Side-chain preferences of a minibinder against Haliotis profilin

A tyrosine on the first helix of profilin from Haliotis stands out at this binding site, which extends across the protein's last helix to neighbouring strands and loops. A 65-residue helical minibinder lies against this surface. All structures and effects on binding described here are computed, not measured, and may be mistaken.

Target sequence: MSWDEQMKYLKNCTGDKMYFGAICGKDGNVWASSCKDSMNVSKEEAATMSKICEQSSAELGNAQCGGVYLGANKFRFVRSDGDEKSVTFTRNLEDDKSKLHNGFAIETKQAVVICVCEEEGKGTAAATGACKMAEYLTSVGY

Starting binder: SEEEKLKENEEEFEEFLKELEEEIKEEEEDGGGGDDGEFVRDFAEYFKSNKPRILRRFRRILARA

Predicted complex (target, then binder):
């Protein structure tokens, strides 16, 4: 199994709505990423996402005040869930206000799955896709 | 209603499984049943075998997302 093949299946888990996906270690190392336009995830951004999933007070404060970033792309923090170790974030598109990039990150034992889907409003595709991938990773020890 | 959302989640889950099964079939027909074929079979089998638990987790997550 290659990590690049996992991006194919993460996209499938979103019903093909995925705009960007990544699977990273909790230390921020990116194991796989779809890399789309300027959207990517740095080591620091992945590590920050993991800390938010784990309810770090400092990183939650930073996210609430300044948002979360995936490369050059700023997202509004919506909420985190300590029980599920997940983060919900979103942004409006500058050139099409009818569309959102809905983001969801969820942490497993060793990894953080990050998913952004493009939808015409609020939607659950990113959460659904990230959760399906996280379930599988957990089943194989990650 | 919560029951309608659960039914929609279950229907979406079944469509997801169906798409995975179609991919397994395509991999076998192309004669490329190597590592990629094994992965997609393991991926699909996991979800089939754990359906009730996974749907309960989805319900919780999607209600909060």

Each mutant carries one mutation in the binder and is compared with the current lead, initially the starting design.

(1) The first mutation is phenylalanine 43 to leucine, on the binder's second helix, where the ring packs against target Tyr9, Cys13, Met133 and Tyr136. It is predicted to diminish binding. Leucine keeps the tyrosines but loses Cys13 and Met133, probably because it cannot reach as far into this hydrophobic patch.

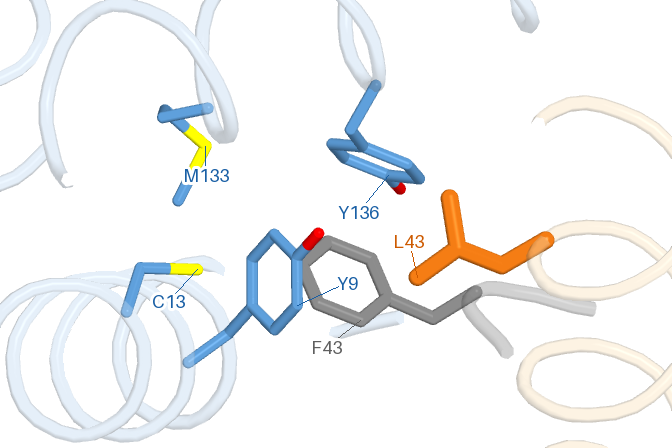
Phenylalanine 43 to leucine beside target Tyr9, Cys13, Met133 and Tyr136, with the old side chain gray, the new one orange and target residues blue. Throughout, dashed lines are the polar contacts of just the one model drawn; the discussion ignores those that don't recur across predictions.

(2) Phenylalanine 58 to methionine replaces a second-helix ring that rests on target Cys131 and Lys132. The mutant is far superior by the score and becomes the current lead. Methionine retains these partners and adds Thr128, while binder Glu12 and Phe13 now engage Lys132. A flexible chain may let the helices settle more closely than a rigid ring does.

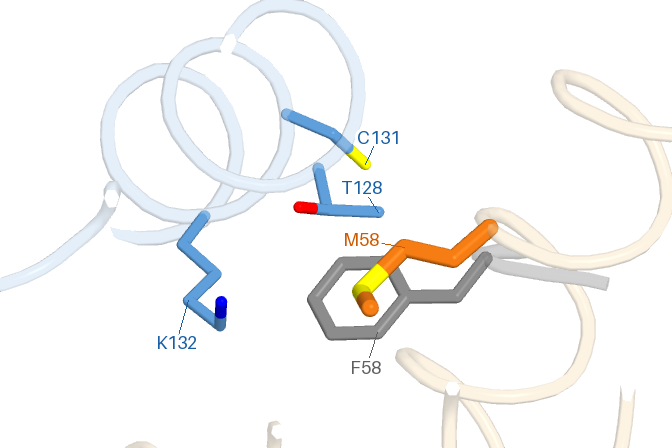
Phenylalanine 58 to methionine, with target Thr128, Cys131 and Lys132.

(3) Near the end of the same helix, isoleucine 61 to glutamate alters a residue packed against target Glu84, Phe104 and Cys131. Predicted binding diminishes. Glutamate still touches Cys131 but leaves Phe104 and brings its negative charge close to Glu84, so repulsion and lost hydrophobic contact are both plausible causes.

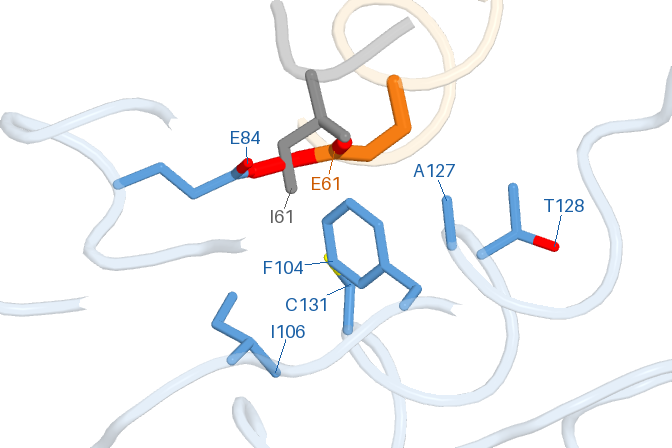
Isoleucine 61 to glutamate, with target Glu84, Phe104, Ile106, Ala127, Thr128 and Cys131.

(4) Arginine 64 to lysine changes the penultimate residue, which forms salt bridges with target Asp81 and Asp83 and a backbone hydrogen bond to Arg79. The score hardly moves, and the current lead stays. Lysine preserves these interactions, as might be expected of another long, positive side chain.

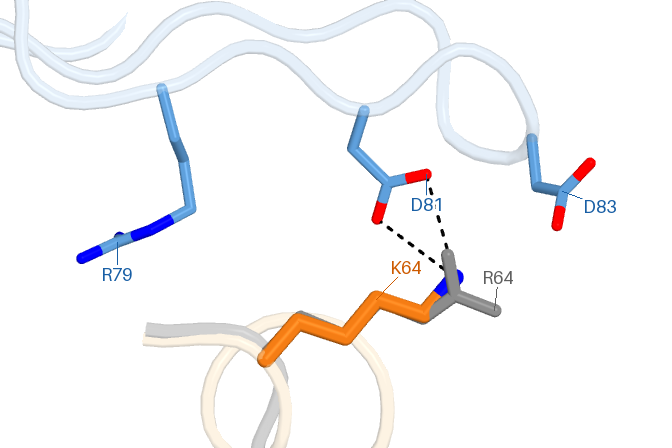
Arginine 64 to lysine, with target Arg79, Asp81 and Asp83.

(5) Phenylalanine 43 to isoleucine returns to the ring among target Tyr9, Cys13, Met133 and Tyr136. This mutant is predicted to diminish binding greatly. Like leucine, isoleucine reaches only the tyrosines, which suggests that hydrophobicity is insufficient without the ring's size and shape.

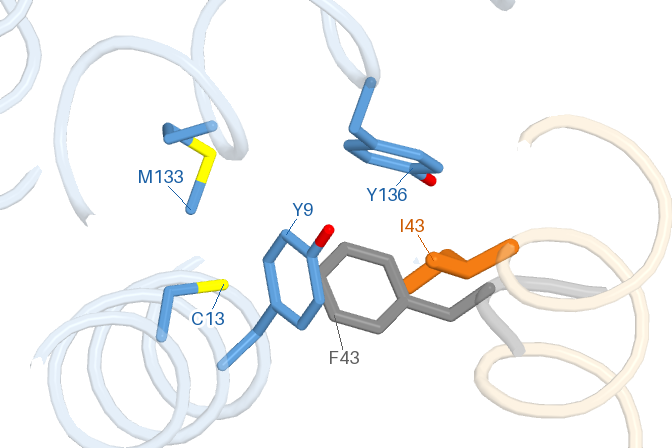
Phenylalanine 43 to isoleucine, with target Tyr9, Cys13, Met133 and Tyr136.

(6) Isoleucine 54 to alanine shortens a second-helix side chain lying against target Glu135. By the score, the result is far inferior. Alanine only grazes Glu135, and binder Tyr46 loses its hydrogen bond to that residue's backbone. The isoleucine probably covers the glutamate's nonpolar stem and supports the surrounding packing.

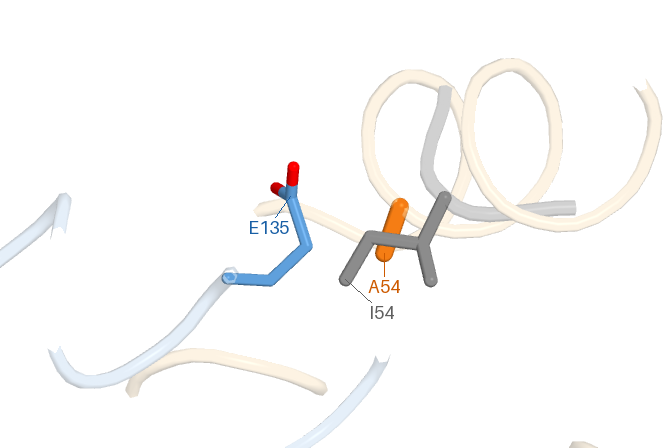
Isoleucine 54 to alanine, with target Glu135.

(7) On the binder's first helix, leucine 20 to phenylalanine enlarges a residue that just brushes target Asn12. A large drop in binding is predicted. The ring gains contact with Tyr9, but binder Phe13 parts from Lys132 and binder Phe16 from Asn12. The added bulk seems to displace its neighbours.

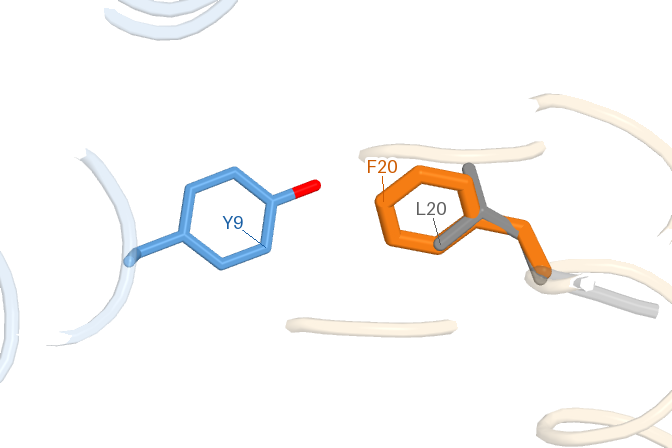
Leucine 20 to phenylalanine, with target Tyr9 and the old binder laid onto the new pose.

(8) One turn earlier, phenylalanine 16 to methionine replaces a ring touching target Asn12, Cys13 and Lys132. The mutant proves far inferior by the score. Methionine holds Cys13 and Lys132 but not Asn12, and the salt bridge from binder Glu12 to Lys132 disappears. A broad, flat ring may span the target's two helices better than a slender chain.

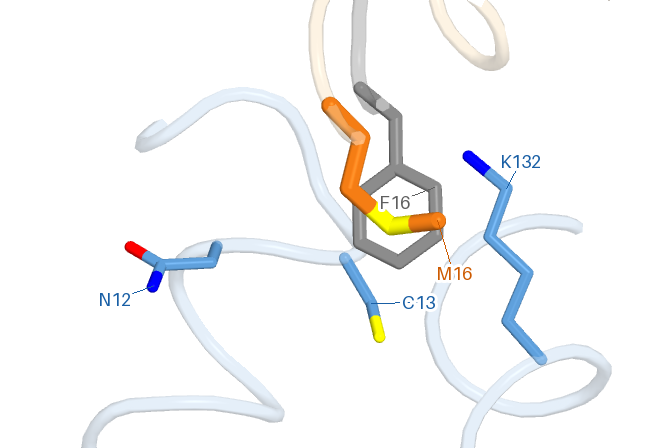
Phenylalanine 16 to methionine, with target Asn12, Cys13 and Lys132.

(9) Alanine 63 to lysine concerns a position near the binder's C-terminus that has no lasting contact with the target. Predicted binding is essentially unchanged, and the mutation is not kept. Lysine finds no stable partner either, and presumably faces solvent.

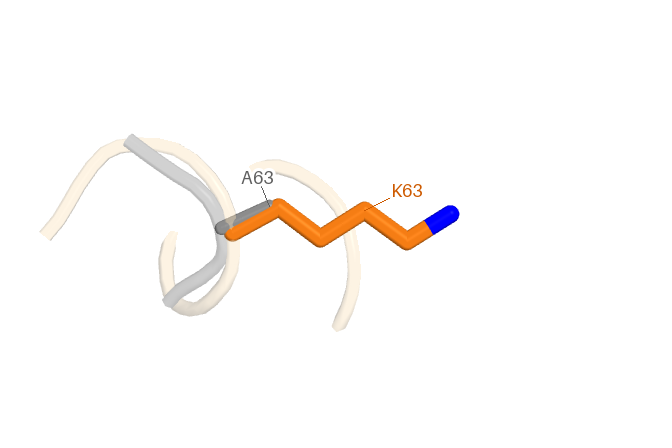
Alanine 63 to lysine, with no target residue near enough to be drawn.

(10) Arginine 53 to alanine truncates a second-helix residue that forms a salt bridge with target Glu135. The mutant scores about level with the current lead, which is retained. Alanine makes no persistent contact, so the bridge appears dispensable, perhaps because it is exposed to water or because binder Arg57 also pairs with Glu135.

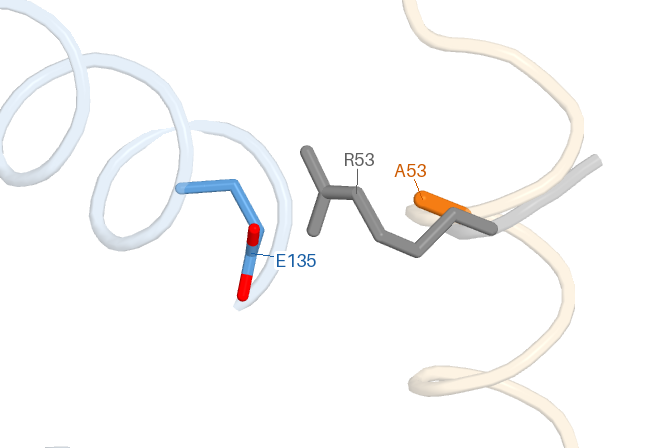
Arginine 53 to alanine, with target Glu135.

(11) Tyrosine 46 to asparagine replaces a second-helix ring that hydrogen-bonds to target Glu135 and packs on Glu135, Tyr136 and Ser139. The change is predicted to diminish binding. Asparagine still touches Tyr136 and hydrogen-bonds to Ser139, but this apparently cannot compensate for the smaller surface and the loss of Glu135.

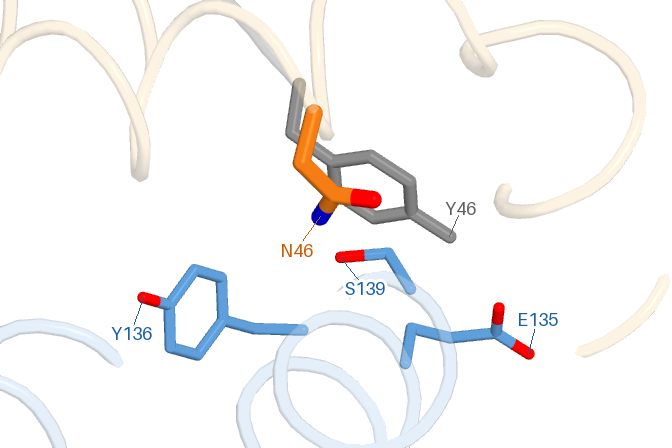
Tyrosine 46 to asparagine, with target Glu135, Tyr136 and Ser139.

(12) Phenylalanine 16 to leucine puts a branched side chain in place of the ring on target Asn12, Cys13 and Lys132. Predicted binding falls sharply. Leucine abandons these partners for Tyr9, again suggesting that the ring is what spans this part of the site.

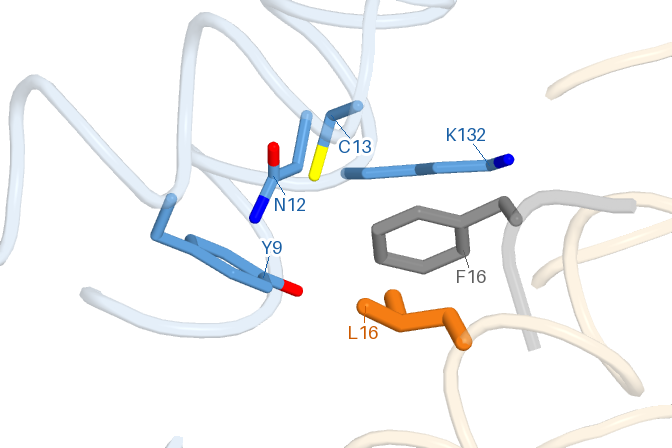
Phenylalanine 16 to leucine, with target Tyr9, Asn12, Cys13 and Lys132.

(13) Phenylalanine 47 to tryptophan enlarges a second-helix ring packed against target Lys132 and Tyr136. The score ranks this mutant far below the current lead. Tryptophan scarcely meets Lys132 and loses Tyr136, while binder Phe16 comes away from Cys13 and Lys132. The indole is probably too large for the space.

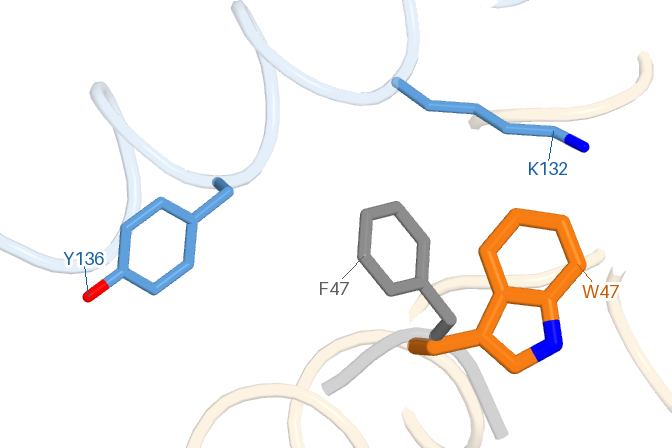
Phenylalanine 47 to tryptophan, with target Lys132 and Tyr136.

(14) Phenylalanine 16 to isoleucine revisits the contact with target Asn12, Cys13 and Lys132. The mutant is far inferior by the score. Its modelled placement on the target is too uncertain for contacts to be assigned, although the outcome agrees with those of the other nonaromatic replacements here.

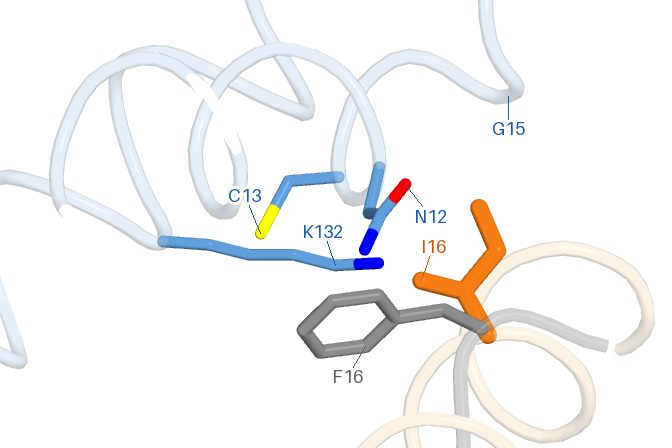
Phenylalanine 16 to isoleucine, with target Asn12, Cys13, Gly15 and Lys132.

(15) Glutamate 12 to lysine reverses the charge of a first-helix residue that forms a salt bridge with target Lys132. Binding is predicted to diminish greatly. The new lysine has no settled contact with the target, and it likely keeps away from Lys132, whose charge it now shares.

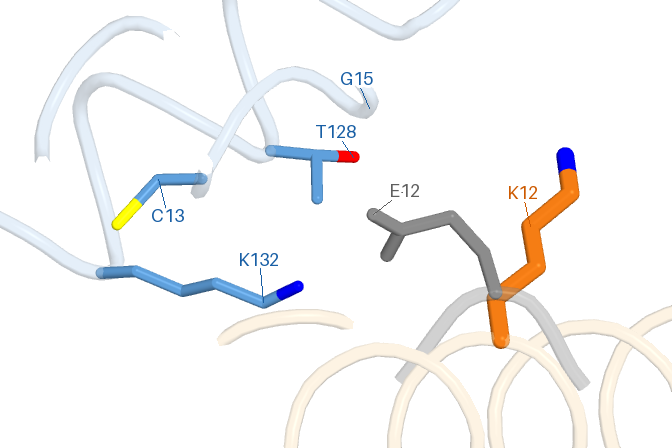
Glutamate 12 to lysine, with target Cys13, Gly15, Thr128 and Lys132.

(16) Phenylalanine 43 to leucine is now made in the Met58 background, where the ring still touches target Tyr9, Cys13, Met133 and Tyr136. Here the predicted loss of binding is large. Leucine again misses Cys13 and Met133, so the preference for the ring seems to hold in both backgrounds.

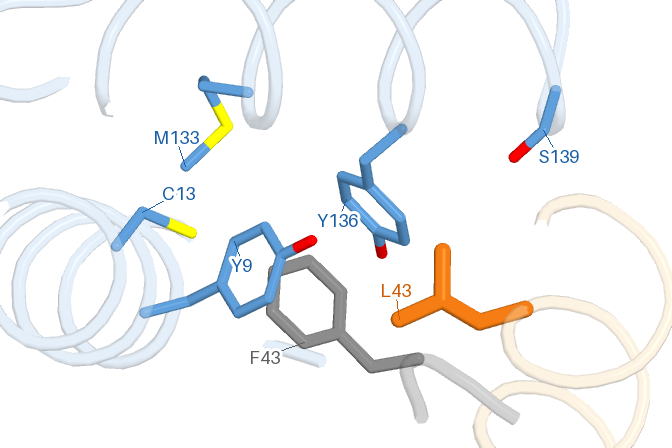
Phenylalanine 43 to leucine, with target Tyr9, Cys13, Met133, Tyr136 and Ser139.

(17) Arginine 64 to threonine removes the charge that pairs with target Asp81 and Asp83 and lies near Arg79. The score is much the same, and the current lead stands. Only the backbone hydrogen bond to Arg79 survives. The peripheral salt bridges may contribute little, or relief of repulsion from Arg79 may offset their loss.

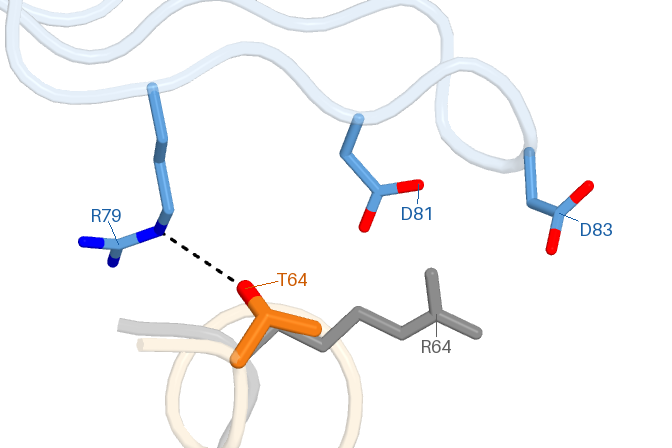
Arginine 64 to threonine, with target Arg79, Asp81 and Asp83.

(18) Arginine 57 to methionine replaces a second-helix residue that packs on target Cys131 and forms salt bridges with Glu84 and Glu135. The mutation is predicted to boost binding and is carried forward. Methionine packs on Cys131 and Lys132, while its own position's salt bridges and that of binder Glu12 are lost. Nonpolar packing may be worth more here than charge pairing, though contacts also shift elsewhere.

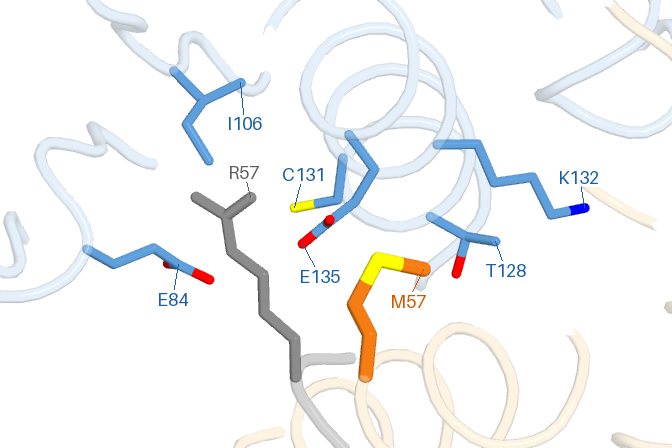
Arginine 57 to methionine, with target Glu84, Ile106, Thr128, Cys131, Lys132 and Glu135.

The best design overall combines phenylalanine 58 to methionine with arginine 57 to methionine. It is far superior to the starting design by the score, and its interface is modelled with confidence.

Final binder: SEEEKLKENEEEFEEFLKELEEEIKEEEEDGGGGDDGEFVRDFAEYFKSNKPRILRMMRRILARA

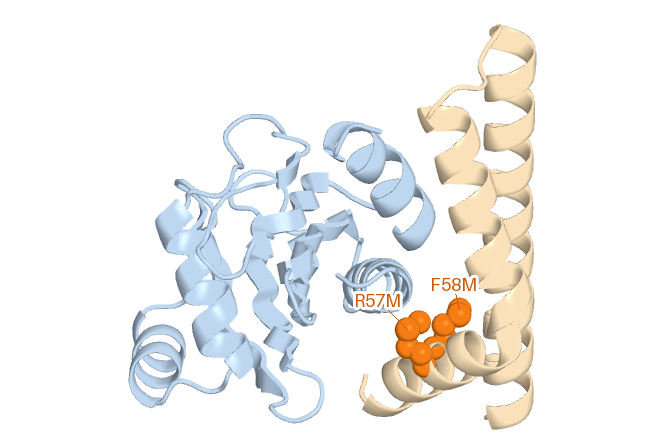
The final complex, with the target pale blue, the binder pale orange and the side chains that differ from the start as orange spheres.

The predictions favor a binder that covers the target's first and last helices with closely fitted, largely nonpolar side chains. Phenylalanine is preferred at binder position 43, against target Tyr9, Cys13, Met133 and Tyr136; at 16, against Asn12, Cys13 and Lys132; and at 47, against Lys132 and Tyr136. Binder Tyr46 and Ile54 supply the bulk that covers target Glu135. Around target Thr128, Cys131 and Lys132, the predictions favor flexible methionines at binder positions 57 and 58, with isoleucine at 61. Positions 53, 63 and 64 tolerate the replacements tried.

The changes to avoid, by the same predictions, are aliphatic substitutes at binder positions 16 and 43, larger side chains at 20 and 47, and smaller ones at 46 and 54. Like charges are also disfavored, whether lysine at binder position 12 near target Lys132 or glutamate at 61 near target Glu84.